Reading a minibinder interface on a transcriptional regulator

Target, a transcriptional regulator (possibly a single domain): MRCHHITPNTLPEHHDLPLPRTAEEGTSQSPDDFAVTDDDCAIRQWDTRFDCEVRQVLDRIADKWSLLVIALLDRRPLRFSELRRAVGGISQRMLTVTLRQLERDGLVERTVHQVVPPRVDYALTGLGRGLHGAVQSLVSWVEAHQDDIAGARARYDERVG

Starting minibinder: MSSSDAKRRAMLEQLLPAIAEAEAILEAQLRRSGGEDAEVIRERLDALDDMWDYAVSELDALQ

Modelled complex:
């Protein structure tokens, strides 16, 4: 939520963009303006930063393949072929990209079982299950308001059409 | 990268096109099949999918 609580979130392994120049924001005013309130650090503009973890996770929510994979893995660990069959319509390449993105974000873990032939399982991490729960809350909101949304659409369509 | 890693990468790189060729053959056979024959072909395609996923993931780890 807050971009800044105490320290920037640029210290983790996510250092894939130039180092932040956050001190600059505090130098445009008097010295006392550096002693900002928590309000100034509460919510930053998250929608324009490529390296912002909030934005990157929201991109996962907007990606239908990622949501379907997360939902399937909430039930049990699955192999690649099981995921591909269950999602339906996803290509081999797109599932690979989707799983790599989820793994990079710490939402999914890949385990290689050292047997012959090797068995590879995908599972949600604790973080992945937490995200799935948050997504389910959004789904529940939509389900609770379906009639209101349909009514609004109908009223709009009568005026326009 | 070690000499062992280089040999493993070369093996995996040869495996990917072999899997793709096998998949193409099986997909063509599946279009002409039904019933239990189609299910056997799907099981083979699933095994190739899992092998492909393993090979791609291992290649990424060798970079």
């Amino acid at each position: 939520m807050r971009c800044h609580h105490i320290t920037p979130n640029t210290l983790p392994e996510h250092h894939d963009l130039p180092l932040p120049r956050t001190a600059e924001e505090g130098t445009s005013q008097s010295p006392d303006d550096f002693a900002v309130t928590d309000d100034d650090c509460a919510i930053r503009q998250w929608d324009t930063r490529f390296d912002c973890e909030v934005r990157q996770v929201l991109d996962r929510i907007a990606d239908k393949w990622s949501l379907l994979v997360i939902a399937l893995l909430d039930r049990r660990p699955l192999r690649f072929s099981e995921l591909r069959r269950a999602v339906g319509g996803i290509s081999q390449r797109m599932l690979t990209v989707t799983l790599r993105q989820l793994e990079r974000d710490g939402l999914v873990e890949r385990t290689v079982h050292q047997v012959v032939p090797p068995r590879v399982d995908y599972a949600l991490t604790g973080l992945g299950r937490g995200l799935h729960g948050a997504v389910q809350s959004l789904v529940s909101w939509v389900e609770a308001h379906q009639d209101d949304i349909a009514g609004a659409r109908a009223r709009y369509d009568e005026r326009v059409g | 990268m070690s000499s062992s890693d280089a040999k493993r990468r070369a093996m995996l790189e040869q495996l990917l096109p072999a899997i793709a060729e096998a998949e193409a053959i099986l997909e063509a056979q599946l279009r002409r099949s039904g019933g239990e024959d189609a299910e056997v072909i799907r099981e083979r395609l699933d095994a190739l999918d899992d092998m492909w996923d393993y090979a791609v993931s291992e290649l990424d780890a060798l970079q």

The target site was rich in arginine. Its helices supplied Phe80, Ser81, Arg84, Arg85, Gln92, Arg93, Thr96 and Arg100, its strands Arg110, Val112, Val120 and Tyr122, and its loops Arg79 and Pro118. The binder, residues 1 to 63, met it mainly through the second of two helices; every higher residue number belongs to the target. All structures and changes in binding were computed, not measured. Each round altered the best design so far, called the baseline.

1. Asp60Glu lengthened an acid near the end of the binder's second helix that formed a salt bridge with the target's Arg100. When it was modeled, the complex was essentially unaffected. Glu60 kept the bridge, and the binder's Ser57 gained a hydrogen bond to Arg100. Either acid apparently served here, and the baseline stayed.

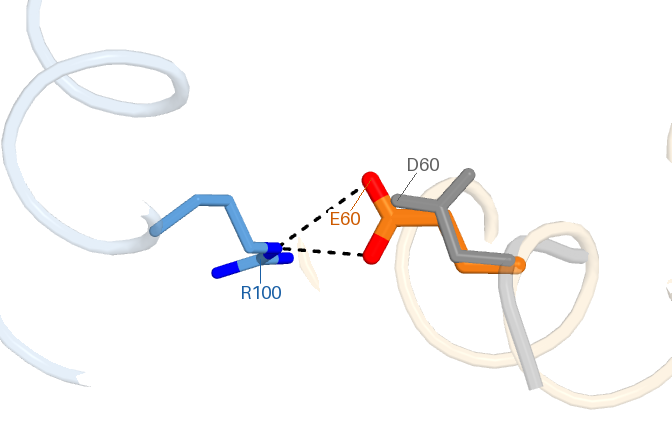
Asp60Glu beside Arg100, with the old side chain gray, the new one orange and target residues blue. Dashes in these pictures mark polar contacts in a single prediction; only those that persist from model to model count as bonds in the text.

2. Trp52Ser replaced a second-helix ring that lay against the target's Phe80, Gln92 and Thr96 and hydrogen-bonded to Gln92. Upon this replacement, the complex was predicted to form less readily. Serine kept the hydrogen bond but none of the packing, and the binder's Glu23 lost its bond to Gln92. Tryptophan's broad surface was probably what mattered, and it was retained.

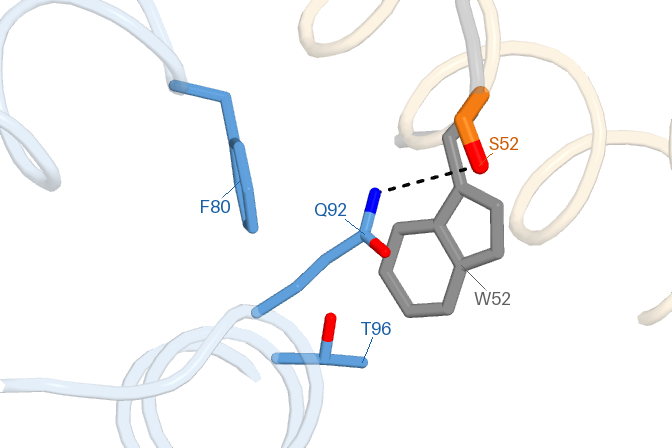
Trp52Ser with the target's Phe80, Gln92 and Thr96.

3. Glu23Asp shortened a first-helix residue that hydrogen-bonded to the target's Gln92. Once it was made, the predicted interaction was undermined. Asp23 only grazed Arg84 and Gln92, suggesting that it carried a charge toward the interface without the reach to use it. The baseline was unchanged.

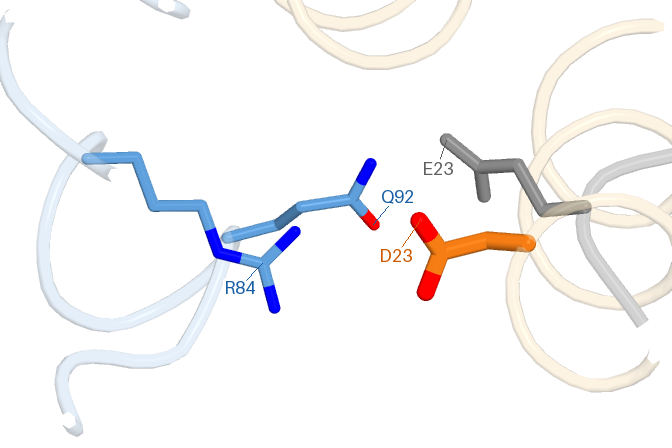
Glu23Asp with the target's Arg84 and Gln92.

4. Tyr54Leu exchanged a second-helix aromatic resting on the target's Pro118 and Val120. When it was modeled, the complex was destabilized. Leucine touched the same residues, while the binder's Trp52 traded packing against Thr96 for a hydrogen bond. These contacts did not clearly explain the loss, though a flat ring may cover proline better. Tyrosine stayed.

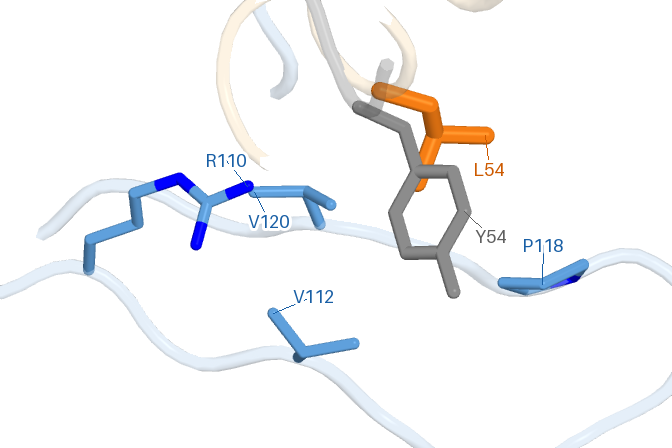
Tyr54Leu with the target's Arg110, Val112, Pro118 and Val120.

5. Asp50Glu extended a second-helix acid that sat against the target's Arg79 and Ser81, forming a salt bridge with the arginine and hydrogen bonds with the serine's backbone and side chain. Upon this replacement, the complex was predicted to form less readily, so it was dropped. Glu50 kept all these contacts, but the binder's Asp49 lost its bond to Gln92, and Glu23 gained a bridge to Arg84. The cause was unclear; the longer chain may have fitted with more strain.

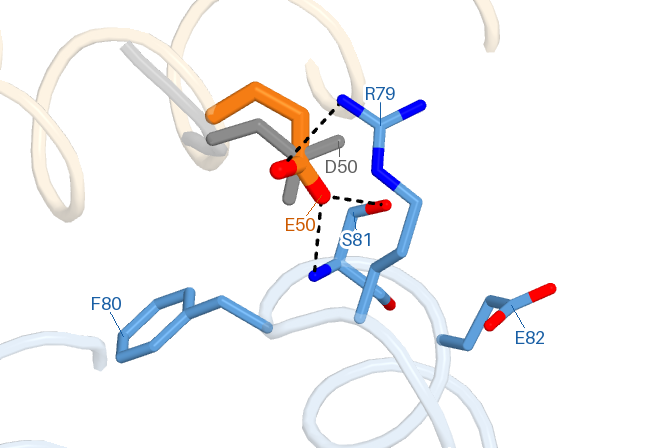
Asp50Glu with the target's Arg79, Phe80, Ser81 and Glu82.

6. Asp50Lys reversed the charge of the same partner of Arg79 and Ser81. Once it was made, the predicted interaction was severely undermined, and the binder could not be placed reliably. Lysine would likely repel Arg79, and it cannot accept hydrogen bonds as a carboxylate does. Aspartate remained.

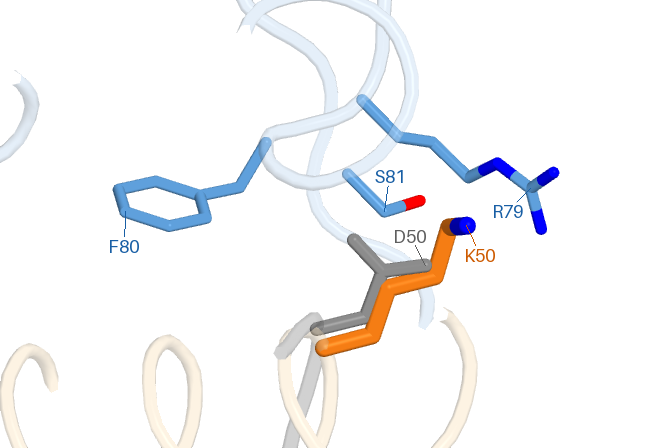
Asp50Lys, laid onto the earlier pose, with the target's Arg79, Phe80 and Ser81.

7. Asp50Tyr and Tyr54Met together altered the acid at the target's Arg79 and Ser81 and the ring at Pro118 and Val120. When they were modeled, the complex was greatly destabilized, with no dependable binding arrangement. Losing the carboxylate was a plausible cause, but the two effects could not be separated. Neither was kept.

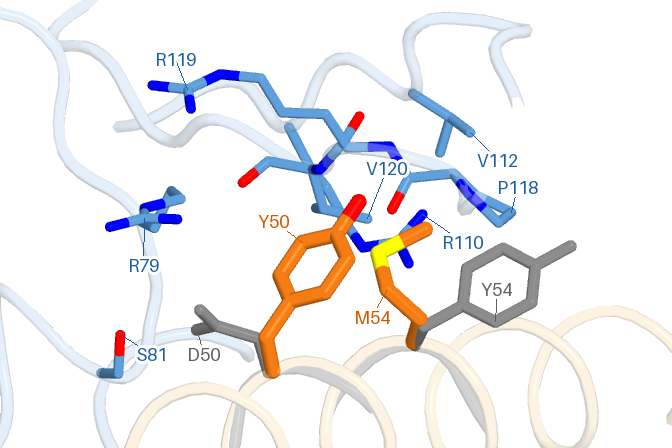
Asp50Tyr and Tyr54Met, laid onto the earlier pose, with target residues including Arg79, Ser81, Pro118 and Val120.

8. Glu23Ala removed the first helix's hydrogen bond to the target's Gln92, and Ser57Ile replaced a second-helix hydroxyl bonded to Arg110. Upon these replacements, the complex was predicted to form more readily. Ala23 hardly reached Gln92, but Ile57 nestled against Val120 and Arg110, whose long side chain offers a nonpolar flank. The binder's Glu27 also gained a salt bridge to Arg84, and Trp52 shifted its packing from Thr96 to Arg93. The new packing may have helped, though neither replacement was tested alone. Both entered the baseline.

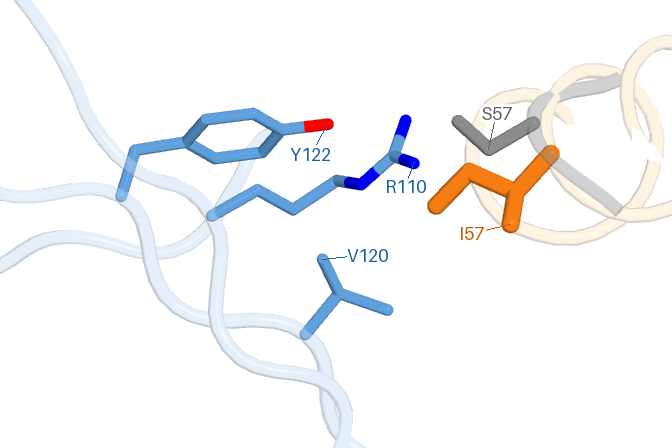
Ser57Ile with the target's Arg110, Val120 and Tyr122.

9. Val56Met enlarged a second-helix residue touching the target's Thr96, while Ile57Ser withdrew the side chain lying against Arg110 and Val120. Once they were made, the predicted interaction was sharply undermined. Met56 only brushed Arg100, Ser57 made slight contact with Arg110 and Tyr122, and the binder's Glu27 lost its bridge to Arg84. This was consistent with a useful Ile57, although methionine may have shared the blame. Both were discarded.

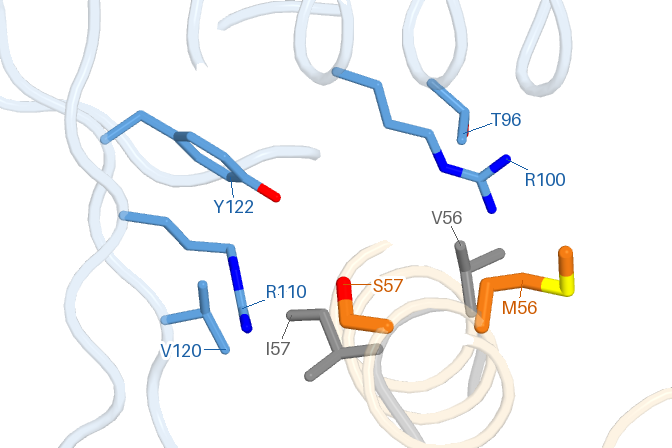
Val56Met and Ile57Ser with the target's Thr96, Arg100, Arg110, Val120 and Tyr122.

10. Arg42Trp and Asp53Met changed two second-helix residues: Arg42 lay against the target's Arg85, and Asp53 touched Phe80 and Tyr122, hydrogen-bonding to the latter. When they were modeled, the complex was destabilized. Trp42 still met Arg85, and Met53 added Val120 but gave up the hydrogen bond. Although new salt bridges appeared elsewhere, the binder's Asp46 lost its bridge to Arg85 and Asp50 its bonds to Ser81. The polar losses probably outweighed the gains, and the baseline stood.

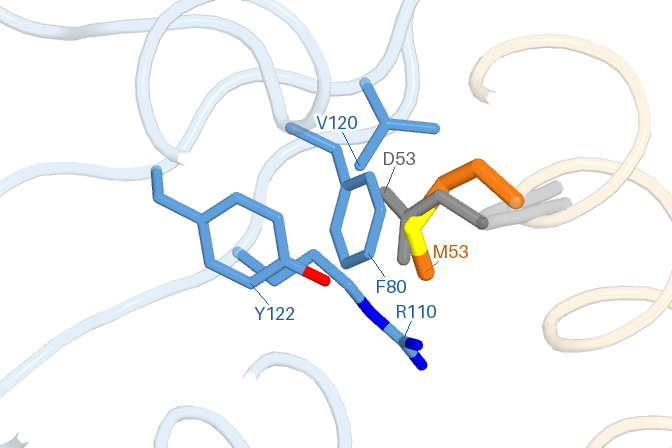
Asp53Met with the target's Phe80, Arg110, Val120 and Tyr122.

11. Arg42Tyr and Tyr54Asp replaced the binder's contacts with the target's Arg85 and Pro118, respectively. Upon these replacements, the complex was predicted to form far less readily, and no trustworthy placement emerged. A small charged group would be expected to suit the nonpolar patch around Pro118 poorly, though Tyr42 could also have contributed. Neither was carried forward.

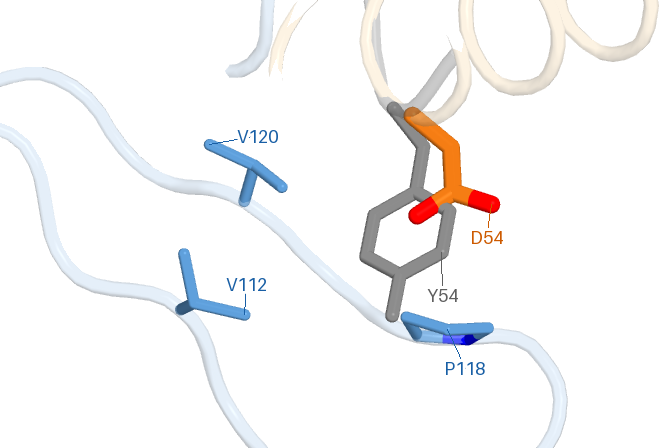
Tyr54Asp, laid onto the earlier pose, with the target's Val112, Pro118 and Val120.

12. Asp60Glu again lengthened the acid bridging to the target's Arg100, now in a binder carrying Ala23 and Ile57. Once it was made, the predicted interaction was strengthened. Glu60 lay along Arg100 and formed salt bridges with both Arg100 and Arg110, while the binder's Asp53 also paired with Arg100. The replacement had been neutral in round 1, so its value evidently depended on context, perhaps because Ser57 no longer engaged these arginines. It joined the baseline.

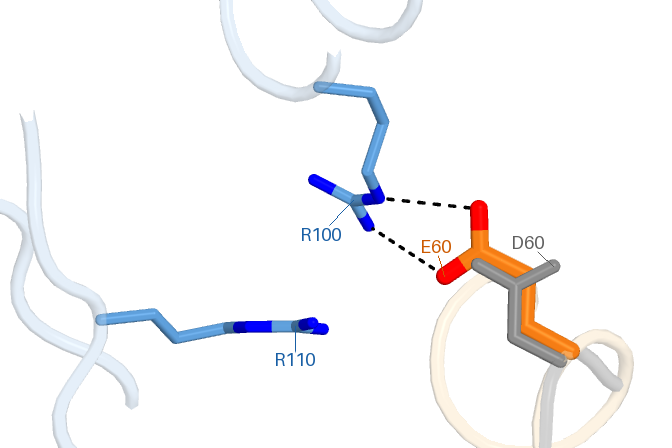
Asp60Glu with the target's Arg100 and Arg110.

13. Met11Glu placed an acid at a first-helix position with no persistent target contact. When it was modeled, the complex was stabilized, and the replacement was adopted. Glu11 made no lasting contact either, so the interface did not explain the gain. Extra negative charge facing a basic site, or an effect on the binder's own helix, remained conjectures.

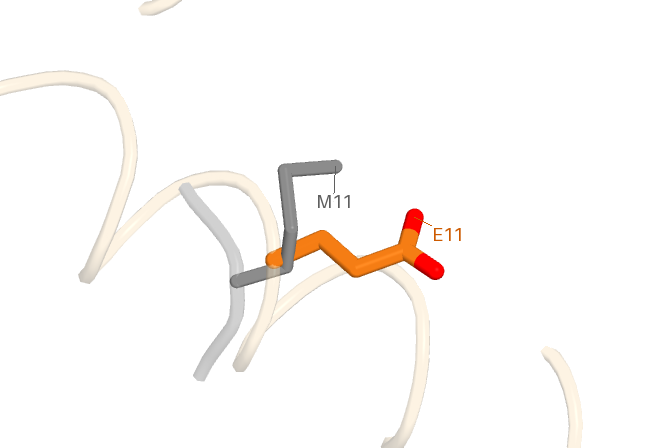
Met11Glu, with no target residue close enough to be drawn.

14. Ala20Gln enlarged a first-helix residue that scarcely reached the target's Gln92, and Asp53Phe replaced the acid beside Phe80 that bonded to Tyr122. Upon these replacements, the complex was predicted to form far less readily. Gln20 hydrogen-bonded to Gln92, and Phe53 touched Phe80, Thr96, Val120 and Tyr122. However, the Tyr122 bond vanished, as did the binder's Glu27 bridge to Arg84 and Trp52's contacts with Arg93 and Thr96. Added bulk at either position may have displaced its neighbors. The pair was dropped.

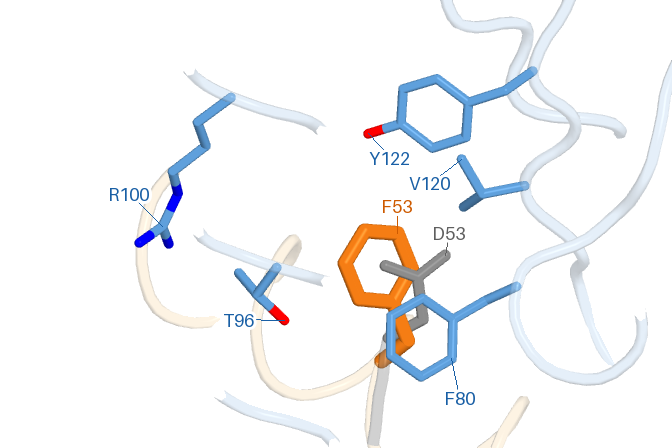
Asp53Phe with the target's Phe80, Thr96, Arg100, Val120 and Tyr122.

15. Val56Ile slightly enlarged a residue that by now only skimmed the target's Thr96 and Arg100. Once it was made, the predicted interaction was preserved at about the baseline level. Isoleucine was just as marginal a contact, so the extra carbon apparently found nothing to fill. Valine stayed.

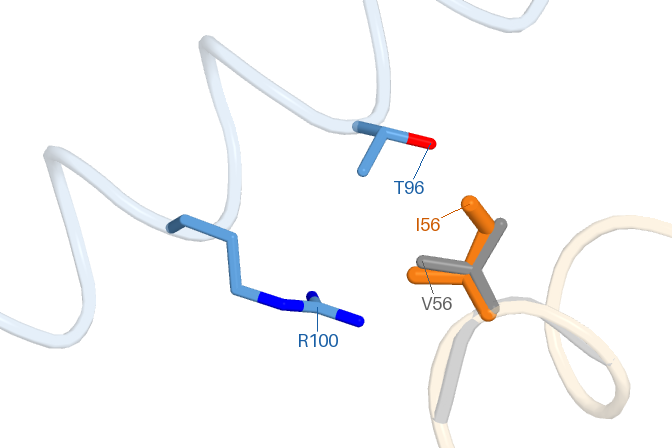
Val56Ile with the target's Thr96 and Arg100.

16. Asp46Gln and Asp53Gln neutralized two second-helix acids. Asp46 had touched the target's Ser81 and bridged to Arg85, and Asp53 had contacted Phe80 and Tyr122. When they were modeled, the complex was greatly destabilized. Gln46 lost the bridge and merely brushed Arg79 and Ser81, and the binder's Asp50 lost its packing and backbone bond at Ser81. Gln53 kept its contacts, including the Tyr122 hydrogen bond, which suggested that lost charge or the disturbance near Ser81 was responsible. Both aspartates were retained.

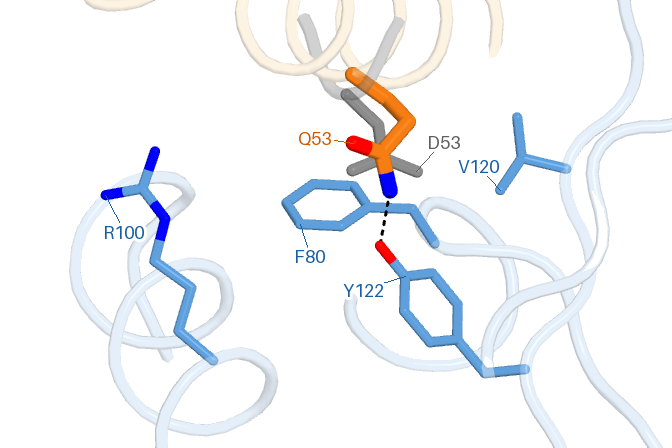
Asp53Gln with the target's Phe80, Arg100, Val120 and Tyr122.

17. Asp49Tyr replaced a second-helix acid that touched the target's Phe80, Ser81 and Arg84, bridged to Arg84 and hydrogen-bonded to Gln92. Upon this replacement, the complex was predicted to form about as readily. Tyr49 lay against all of these residues and hydrogen-bonded to Arg84. Ring packing seemingly compensated for the lost salt bridge, and the baseline was unchanged.

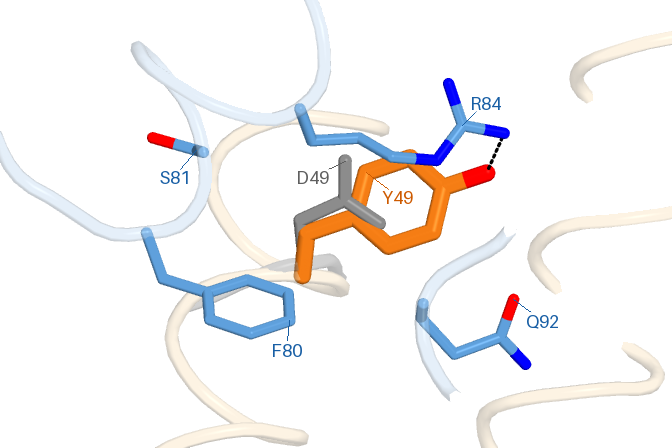
Asp49Tyr with the target's Phe80, Ser81, Arg84 and Gln92.

18. Arg42Ile removed a positive charge lying against the target's Arg85, while Glu43Arg reversed a neighboring charge that only just reached it. Once they were made, the predicted interaction was largely preserved. Ile42 still touched Arg85, and Arg43 had no stable contact. Any relief of repulsion was perhaps small or offset by losing the acid. Neither was adopted.

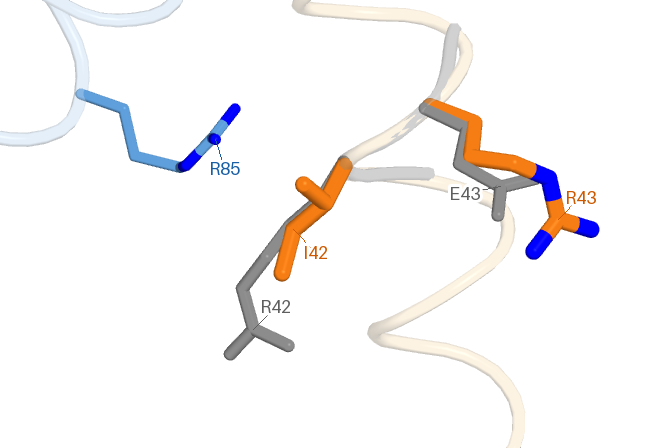
Arg42Ile and Glu43Arg with the target's Arg85.

The best design came from round 13 and carried Met11Glu, Glu23Ala, Ser57Ile and Asp60Glu. It was predicted to bind far better than the starting design, with a confidently modeled interface.

Final minibinder: MSSSDAKRRAELEQLLPAIAEAAAILEAQLRRSGGEDAEVIRERLDALDDMWDYAVIELEALQ

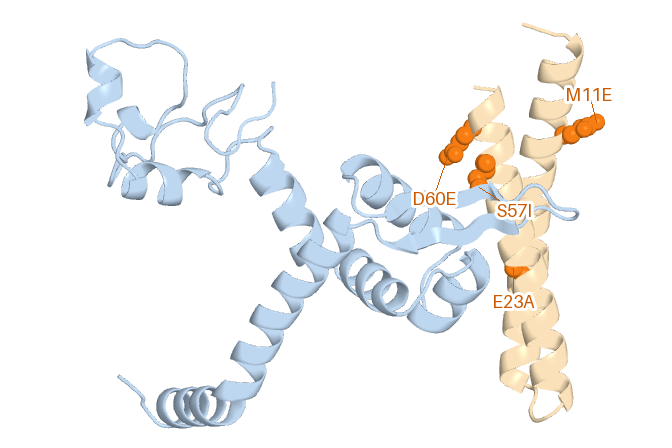
The final complex, with the target pale blue, the binder pale orange and side chains that differ from the start as orange spheres.

The predictions favored a binder that matched this target's arginines with well-placed acids: Asp50 at Arg79 and Ser81, where even glutamate fell short, Asp46 at Arg85, Glu27 at Arg84, and Glu60 between Arg100 and Arg110. They also favored keeping Asp53 at Tyr122, although positions 46 and 53 were only changed in combinations. Among these acids, the preferred packing came from Trp52 against Phe80, Gln92 and Arg93, Tyr54 against Pro118, and probably Ile57 against Arg110 and Val120. Position 49 accepted aspartate or tyrosine, position 56 valine or isoleucine, and position 11 favored glutamate over methionine without touching the target. The predictions argued against a positive charge at 50, smaller side chains at 52 or 54, aspartate at 23, and trading the acids at 46, 50 and 53 for neutral residues.